The target is the KEOPS complex Pcc1-like subunit from Metallosphaera: MYVKVRLELVTPFSKEMVDSLKADNIDLPHGMKIEMRNLEGKVEVCVEVELVDPKSVLTLRNTVDEILEHIELVDNVLKRST

The starting binder is a 123-residue nanobody: QVQLVESGGGLVQAGGSLRLSCAASGFTFSTYTMGWYRQAPGKEREFVAAILRSGNIAYYADSVKGRFTISRDNAKNTVYLQMNSLKPEDTAVYYCAVSSRRFMRFPGDVDYWGQGTQVTVSS

Backbone model:
């Protein structure tokens, strides 16, 4: 069974956001996939994880929480540097 | 003391729209993730949408993506859920939710719940 999380970020710096997220070294747990799309003025981040046991749920929660924290930090930097 | 007060529920025909509001007090609204969950009769409470503190980052359950939009106004301590193209399966009690976690997806991730507002979509 797979759980998909689809995140939307509204930003005029959508290309810079995607480039920054792709350049970062993020160690993904086994069974987790991340795809990022620049949609001009919006970034879509899709996270997919296979739920095989209760540990998979904790891993999803913690990993997506860290991704969201990182996106917030980059968004703040991009808004302030321009 | 944390309070979450939902409003805007009601009866609407399929294809119609409703806008839910949740007025928050008793905590620093602008630093928390806000969200909406719903519970249909005989079903478990399920995630609908969440929005991070800045208002720029949101995520949705697949069943409502493209039809529902979450937003927040940090100056008014209020979170909104715009529900368009409503379907009978959207019938539920809708709950405002607060979390100290950025990722709020499962009911266990919620720190505080509102009292709920009924949304009924007739065919």
């Amino acid at each position: 069974m797979y759980v998909k999380v689809r995140l939307e970020l509204v930003t005029p710096f959508s290309k810079e956001m995607v480039d920054s997220l792709k350049a970062d070294n993020i160690d993904l747990p086994h069974g987790m996939k991340i795809e990022m799309r620049n949609l001009e003025g919006k970034v879509e981040v899709c996270v997919e994880v296979e739920l095989v046991d209760p540990k998979s749920v904790l891993t999803l929660r913690n990993t997506v929480d860290e991704i969201l924290e990182h996106i917030e930090l980059v968004d703040n930097v991009l808004k302030r540097s321009t | 003391q944390v309070q979450l007060v939902e409003s805007g529920g009601g009866l609407v025909q399929a294809g119609g729209s409703l806008r839910l509001s949740c007025a928050a007090s008793g905590f620093t609204f602008s630093t928390y993730t806000m969200g909406w969950y719903r519970q249909a009769p005989g079903k478990e409470r399920e995630f609908v949408a969440a929005i991070l503190r800045s208002g720029n980052i949101a995520y949705y359950a697949d069943s409502v993506k493209g039809r529902f939009t979450i937003s927040r106004d940090n100056a008014k301590n209020t979170v909104y859920l715009q529900m368009n193209s409503l379907k009978p399966e959207d019938t539920a009690v809708y709950y405002c939710a607060v979390s100290s976690r950025r990722f709020m997806r499962f009911p266990g991730d919620v720190d505080y719940w509102g009292q709920g507002t009924q949304v009924t979509v007739s065919s």

The site spans a helical face of the target, roughly V57 to K79, and the strand from V3 to V10 beside it. The nanobody meets it with CDR2, CDR3 and a little framework, and its residues are numbered sequentially, not by an antibody scheme. All structures and binding changes here come from computer prediction, not measurement.

The first variant changes Y to N at position 59 in CDR2 and F to L at 103 in CDR3. Y59 packs on target L7, while F103 lies against target V5, R61, V64 and D65. When these edits are applied, contact with the target should weaken sharply. The model cannot place the binder reliably, so there are no new contacts to read. Losing two rings from largely hydrophobic surroundings is a plausible cause.

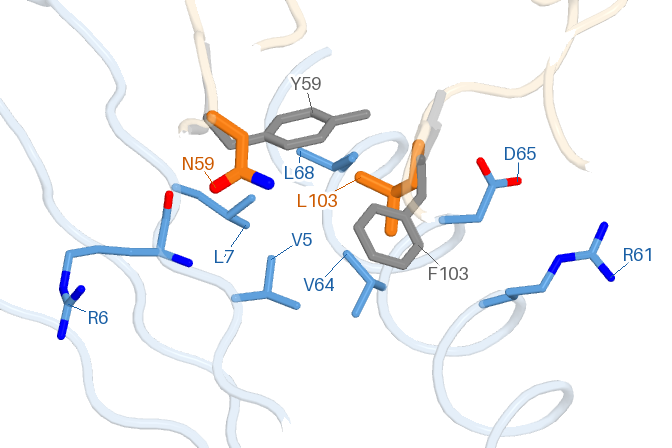
F103L and Y59N laid onto the earlier pose near target V5, L7, R61 and V64, with old side chains gray, new ones orange and target residues blue. Each close-up shows one of several predicted models, with close polar atoms joined by dashes; the discussion ignores those that don't recur across predictions.

Again from the starting design, N goes to T at position 56 in CDR2, and F to I at 103. N56 pairs its backbone with target V10 and hydrogen bonds to target D75. The pair appears to compromise predicted binding severely, and again no dependable pose emerges. Threonine may be too short to reach D75, and isoleucine may fill the ring's space poorly, but the two effects cannot be separated.

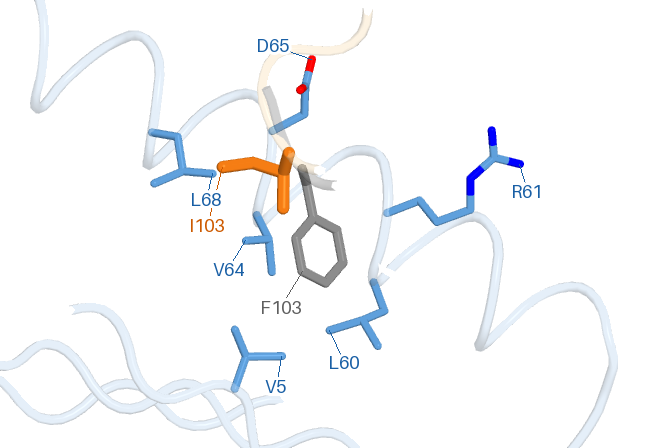
F103I laid onto the earlier pose, among target V5, L60, R61 and V64.

Next come N to L at position 56 and D to E at 109, removing the asparagine that bonds to target D75 and lengthening the CDR3 aspartate that forms a salt bridge with target R61. Compared with the start, this is predicted to reduce affinity. The binder settles into a different pose, with L56 just grazing target V77 and E109 finding no stable partner. Leucine's side chain cannot hydrogen bond, which may loosen the original register.

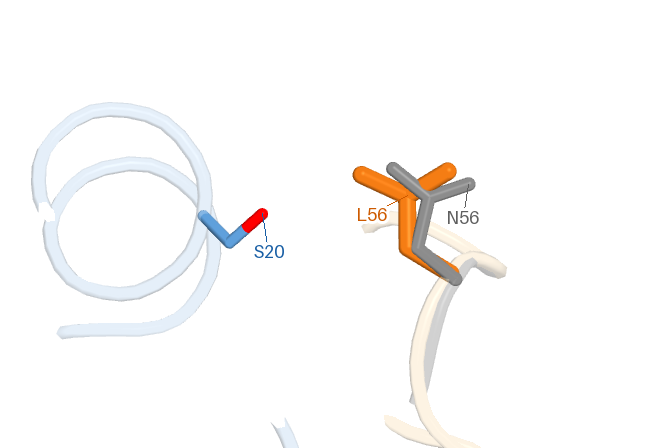
N56L near target S20, with the old binder laid onto the new pose.

Another variant takes L to W at position 52 in CDR2 and R to I at 102 in CDR3. Both old residues pack on target L68; L52 also touches target E72, with which R102 forms a salt bridge. The modelled interaction should become much weaker. W52 keeps the leucine's partners, and I102 rests on target D65, L68 and E69, but the bridge is gone, as is binder R105's bond to the target strand. I suspect an uncharged side chain suits this acidic patch badly, though the bulky tryptophan could contribute.

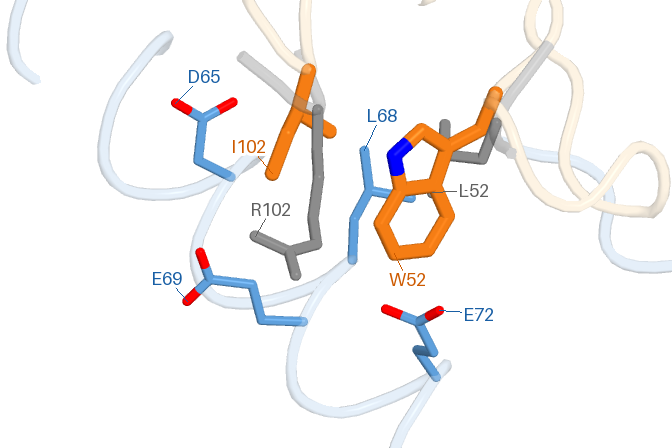
R102I and L52W beside target D65, L68, E69 and E72.

Now Y goes to M at position 59, and R to Y at 105 in CDR3. Y59 sits on target L7, and R105 hydrogen bonds to the backbone of target K4. This pair appears to boost predicted binding, and becomes the current lead. M59 reaches both L7 and L68 on the target, and Y105 packs on target V3 and V5. Binder Y60 also gains a backbone hydrogen bond with target R6. Better hydrophobic cover and closer strand pairing probably help, though this variant alone cannot apportion the credit.

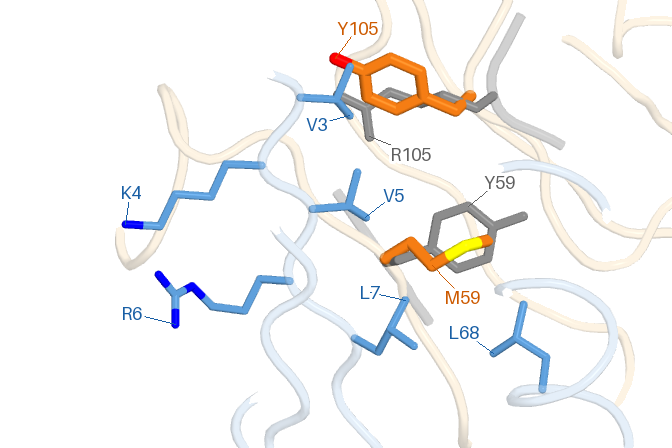
Y59M and R105Y along target V3 to L7, with L68 nearby.

On that background, R goes to S at position 102 and Y to A at 105. R102 bridges to target E72 and packs on L68 and E69, while Y105 covers target V3 and V5. Against the current lead, these edits are predicted to reduce affinity greatly. S102 touches target L68 and bonds to D65 through its backbone, but makes no salt bridge, and A105 has no lasting contact. Both replacements seem too short for their predecessors' jobs.

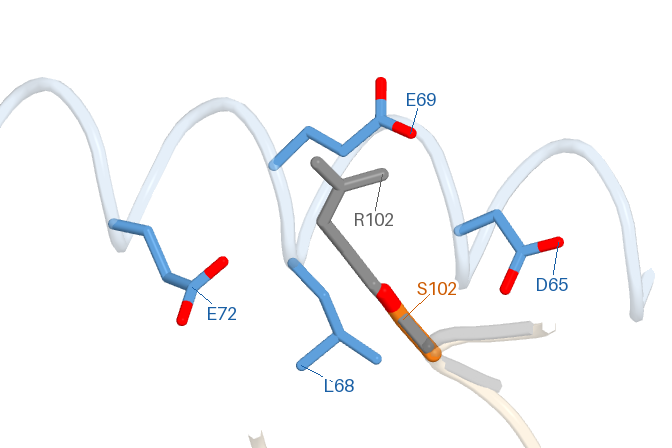
R102S beside target D65, L68, E69 and E72.

R to S at position 102 is then paired with R to N at 53 in CDR2. Both arginines form salt bridges with target E72. With these edits, the predicted contact should weaken. N53 holds nothing consistently, S102 only brushes target L68, and binder N56 loses hydrogen bonds to target V10 and D75. Leaving E72 without either positive partner may unsettle the neighboring stretch of CDR2.

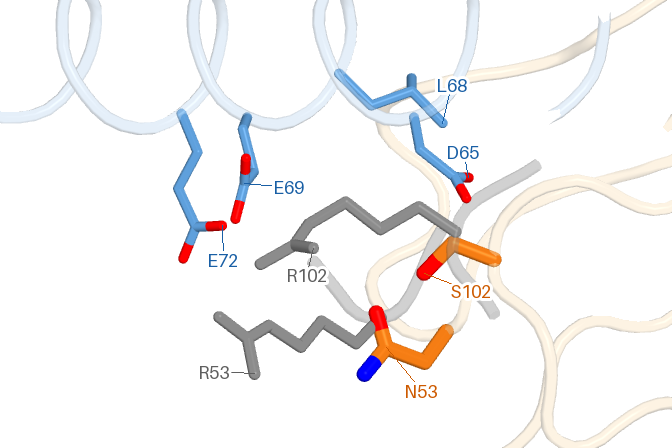
R102S and R53N near target D65, L68, E69 and E72.

The following variant changes L to Y at position 52 and R to K at 53. The leucine lies on target L68 and E72, and the arginine pairs with E72. The combination appears to be neutral for predicted binding, so the current lead stays. Y52 packs on E72 and hydrogen bonds to it, while K53 hardly reaches it. Either the new bond offsets the lost bridge, or that bridge matters little while binder R102 is present.

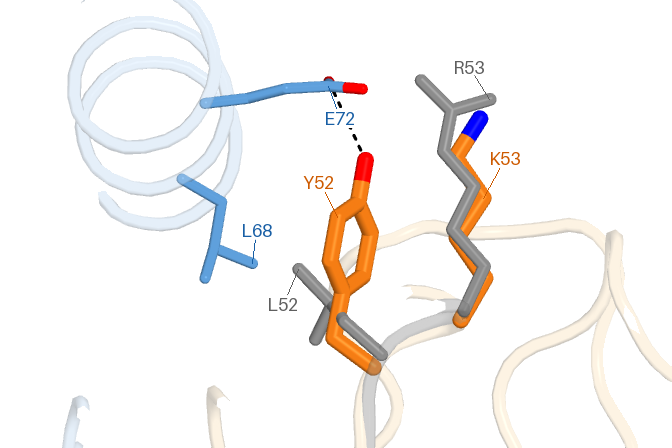
L52Y and R53K next to target L68 and E72.

In CDR3, F goes to M at position 103 and F to H at 106. In the current lead, F103 nestles among target V5, L60, R61, V64 and D65, and F106 covers target L51, V57 and L60. The pair is predicted to lower affinity by a large margin. M103 retains only R61 and V64, and H106 makes no persistent contact. This greasy surface probably favors broad nonpolar rings over a flexible chain and a polar imidazole.

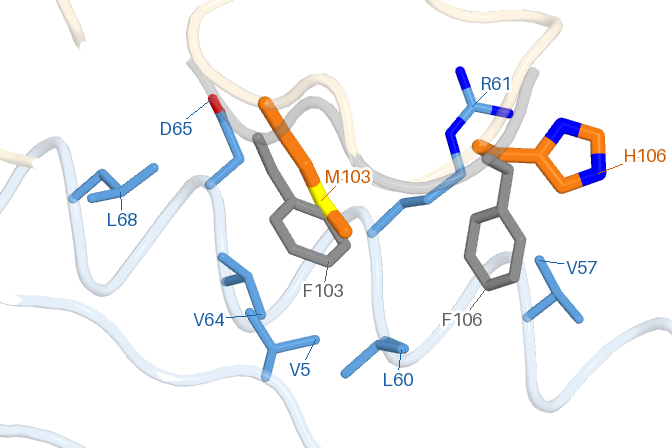
F103M and F106H against target V5, V57, L60, R61 and V64.

A single edit follows, R to K at position 102, where the arginine lies along target L68 and E69 and bridges to E72. Modelled contact with the target should persist essentially unchanged, and the current lead keeps its arginine. K102 reproduces both the packing and the salt bridge. The position therefore seems to need length and positive charge more than the guanidinium group itself.

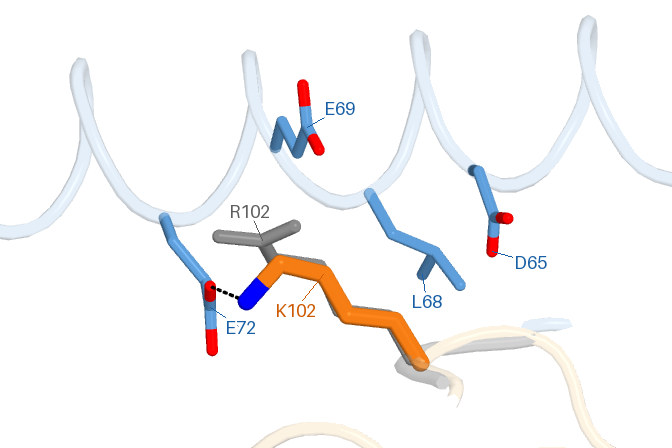
R102K among target D65, L68, E69 and E72.

Then L goes to Q at position 52 and F to V at 103, replacing the leucine on target L68 and E72 and the ring that spans from target V5 to the helix. This appears to compromise predicted binding. Q52 touches only L68, and V103 keeps target R61, V64 and D65 but loses V5 and L60. Valine is probably too small to reach across, although glutamine's loss of E72 may share the blame.

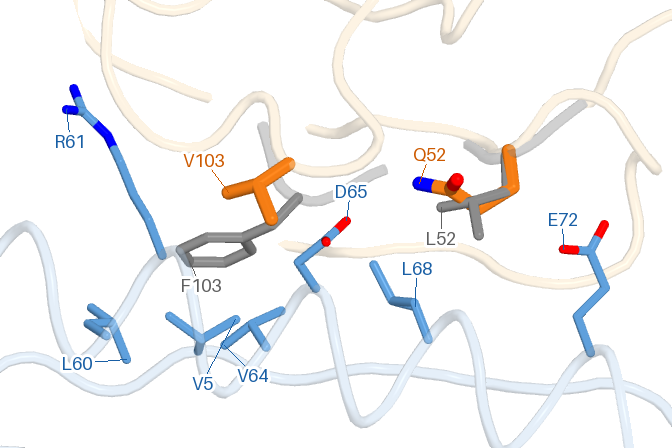
F103V and L52Q with target V5, L60, V64, L68 and E72.

The next edit is I to L at position 57 in CDR2, where isoleucine packs on target L9 and I71. It is predicted to enhance affinity, and the variant becomes the current lead. L57 keeps both partners and adds target L68. Since nothing else is edited, the gain belongs to this swap. Moving the branch point one carbon outward probably fits the seam between strand and helix better.

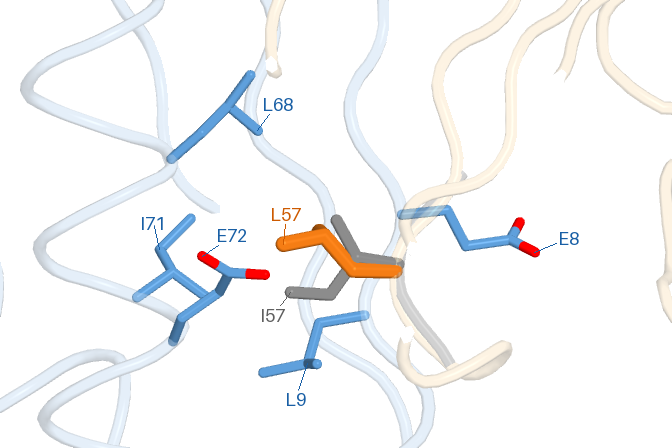
I57L between target L9, L68 and I71.

With L57 in place, L goes to R at position 52 and R to K at 101 in CDR3. L52 rests on target L68 and E72, whereas R101 has no consistent partner in the current lead. Predicted contact should strengthen, and this variant takes over as the current lead. R52 forms a salt bridge with E72, binder R102 gives up its own, and binder L57 now packs on E72 too. K101 remains unengaged, so R52 is the likelier source of the gain, though it is not tested alone.

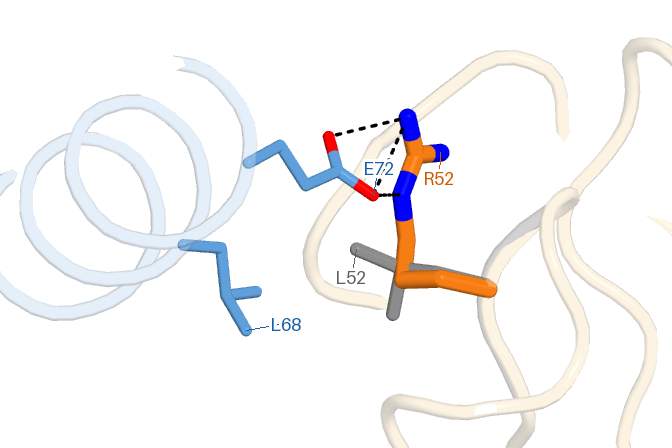
L52R beside target L68 and E72.

Y to S at position 105 is tried by itself, replacing the ring that now packs on target V3. The edit appears to compromise predicted binding. S105 makes no stable contact, and binder F106 loses its hold on target L51. The tyrosine evidently contributes in its own right, perhaps both covering V3 and bracing its neighbor.

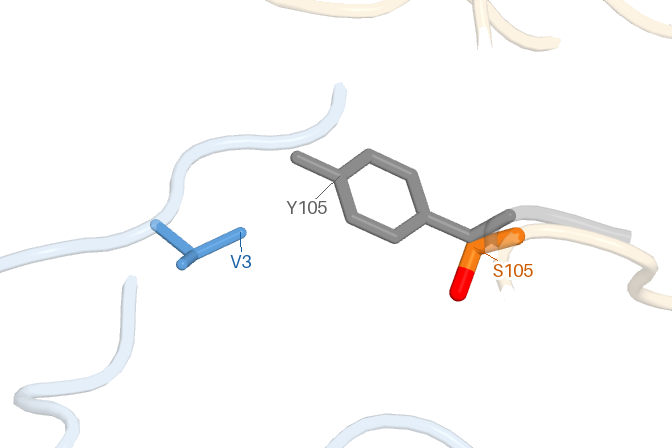
Y105S near target V3.

Another pair restores M to Y at position 59 and changes D to E at 109. M59 packs on target L7 and L68, and D109 bridges to target R61. These edits are predicted to preserve affinity, leaving the current lead as it is. Y59 covers the same leucines plus target V5, and E109 keeps the bridge. Both positions seem tolerant of such swaps, which suggests that Y105 drove the earlier gain with M59, and that L56 drove the earlier shift of pose.

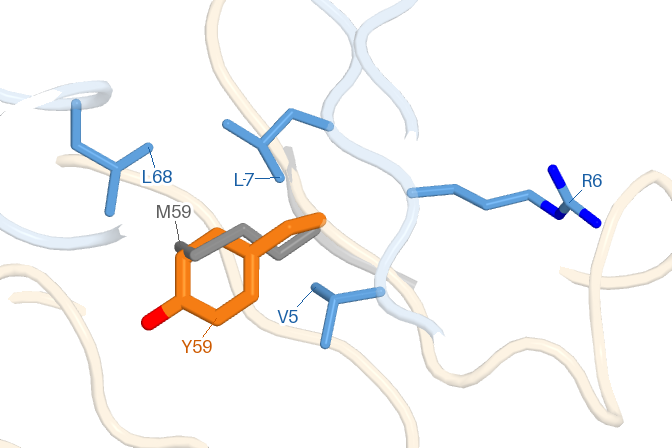
M59Y against target V5, L7 and L68.

L returns to I at position 57, together with Y to V at 105. L57 touches target L9, L68, I71 and E72, and Y105 sits on target V3. Modelled contact should weaken greatly. I57 loses L68, V105 touches target V5 instead of V3, and binder R52 no longer packs on E72. Both positions have proved sensitive to single edits, so the two losses probably compound.

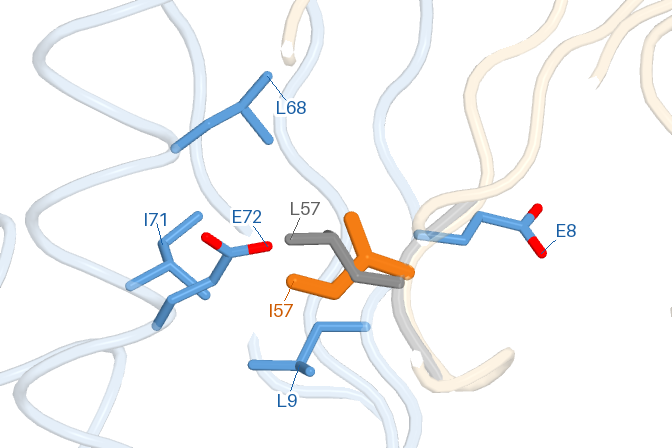
L57I among target L9, L68, I71 and E72.

The best design overall carries R52, L57, M59, K101 and Y105. It has a confidently modelled interface and is predicted to bind far better than the start: QVQLVESGGGLVQAGGSLRLSCAASGFTFSTYTMGWYRQAPGKEREFVAAIRRSGNLAMYADSVKGRFTISRDNAKNTVYLQMNSLKPEDTAVYYCAVSSKRFMYFPGDVDYWGQGTQVTVSS

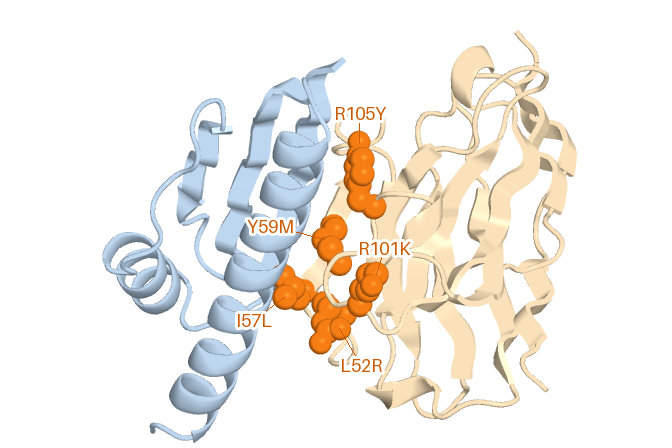
The final complex, with the target pale blue, the binder pale orange and the side chains that differ from the start as orange spheres.

The predictions favor a binder that pairs its backbone with the target's strand, here through N56, A58, Y60 and D62 against target V10, E8, R6 and K4. Asparagine at 56 also bonds to target D75. Between strand and helix they favor hydrophobic side chains: leucine over isoleucine at 57, and methionine or tyrosine at 59. In CDR3 they favor rings, with F103 reaching target V5, L60 and V64, Y105 on V3, and F106 on L51, V57 and L60. Of these three, only 105 is tested alone.

The target's acidic patch seems to want long, positive side chains: arginine at 52 for E72, and arginine or lysine at 102, where arginine ends up bridging D65 and E69. Target R61 accepts either aspartate or glutamate at 109. The changes to avoid, as far as these predictions go, are shrinking or replacing the CDR3 rings, removing the charge at 102, and giving up the asparagine at 56.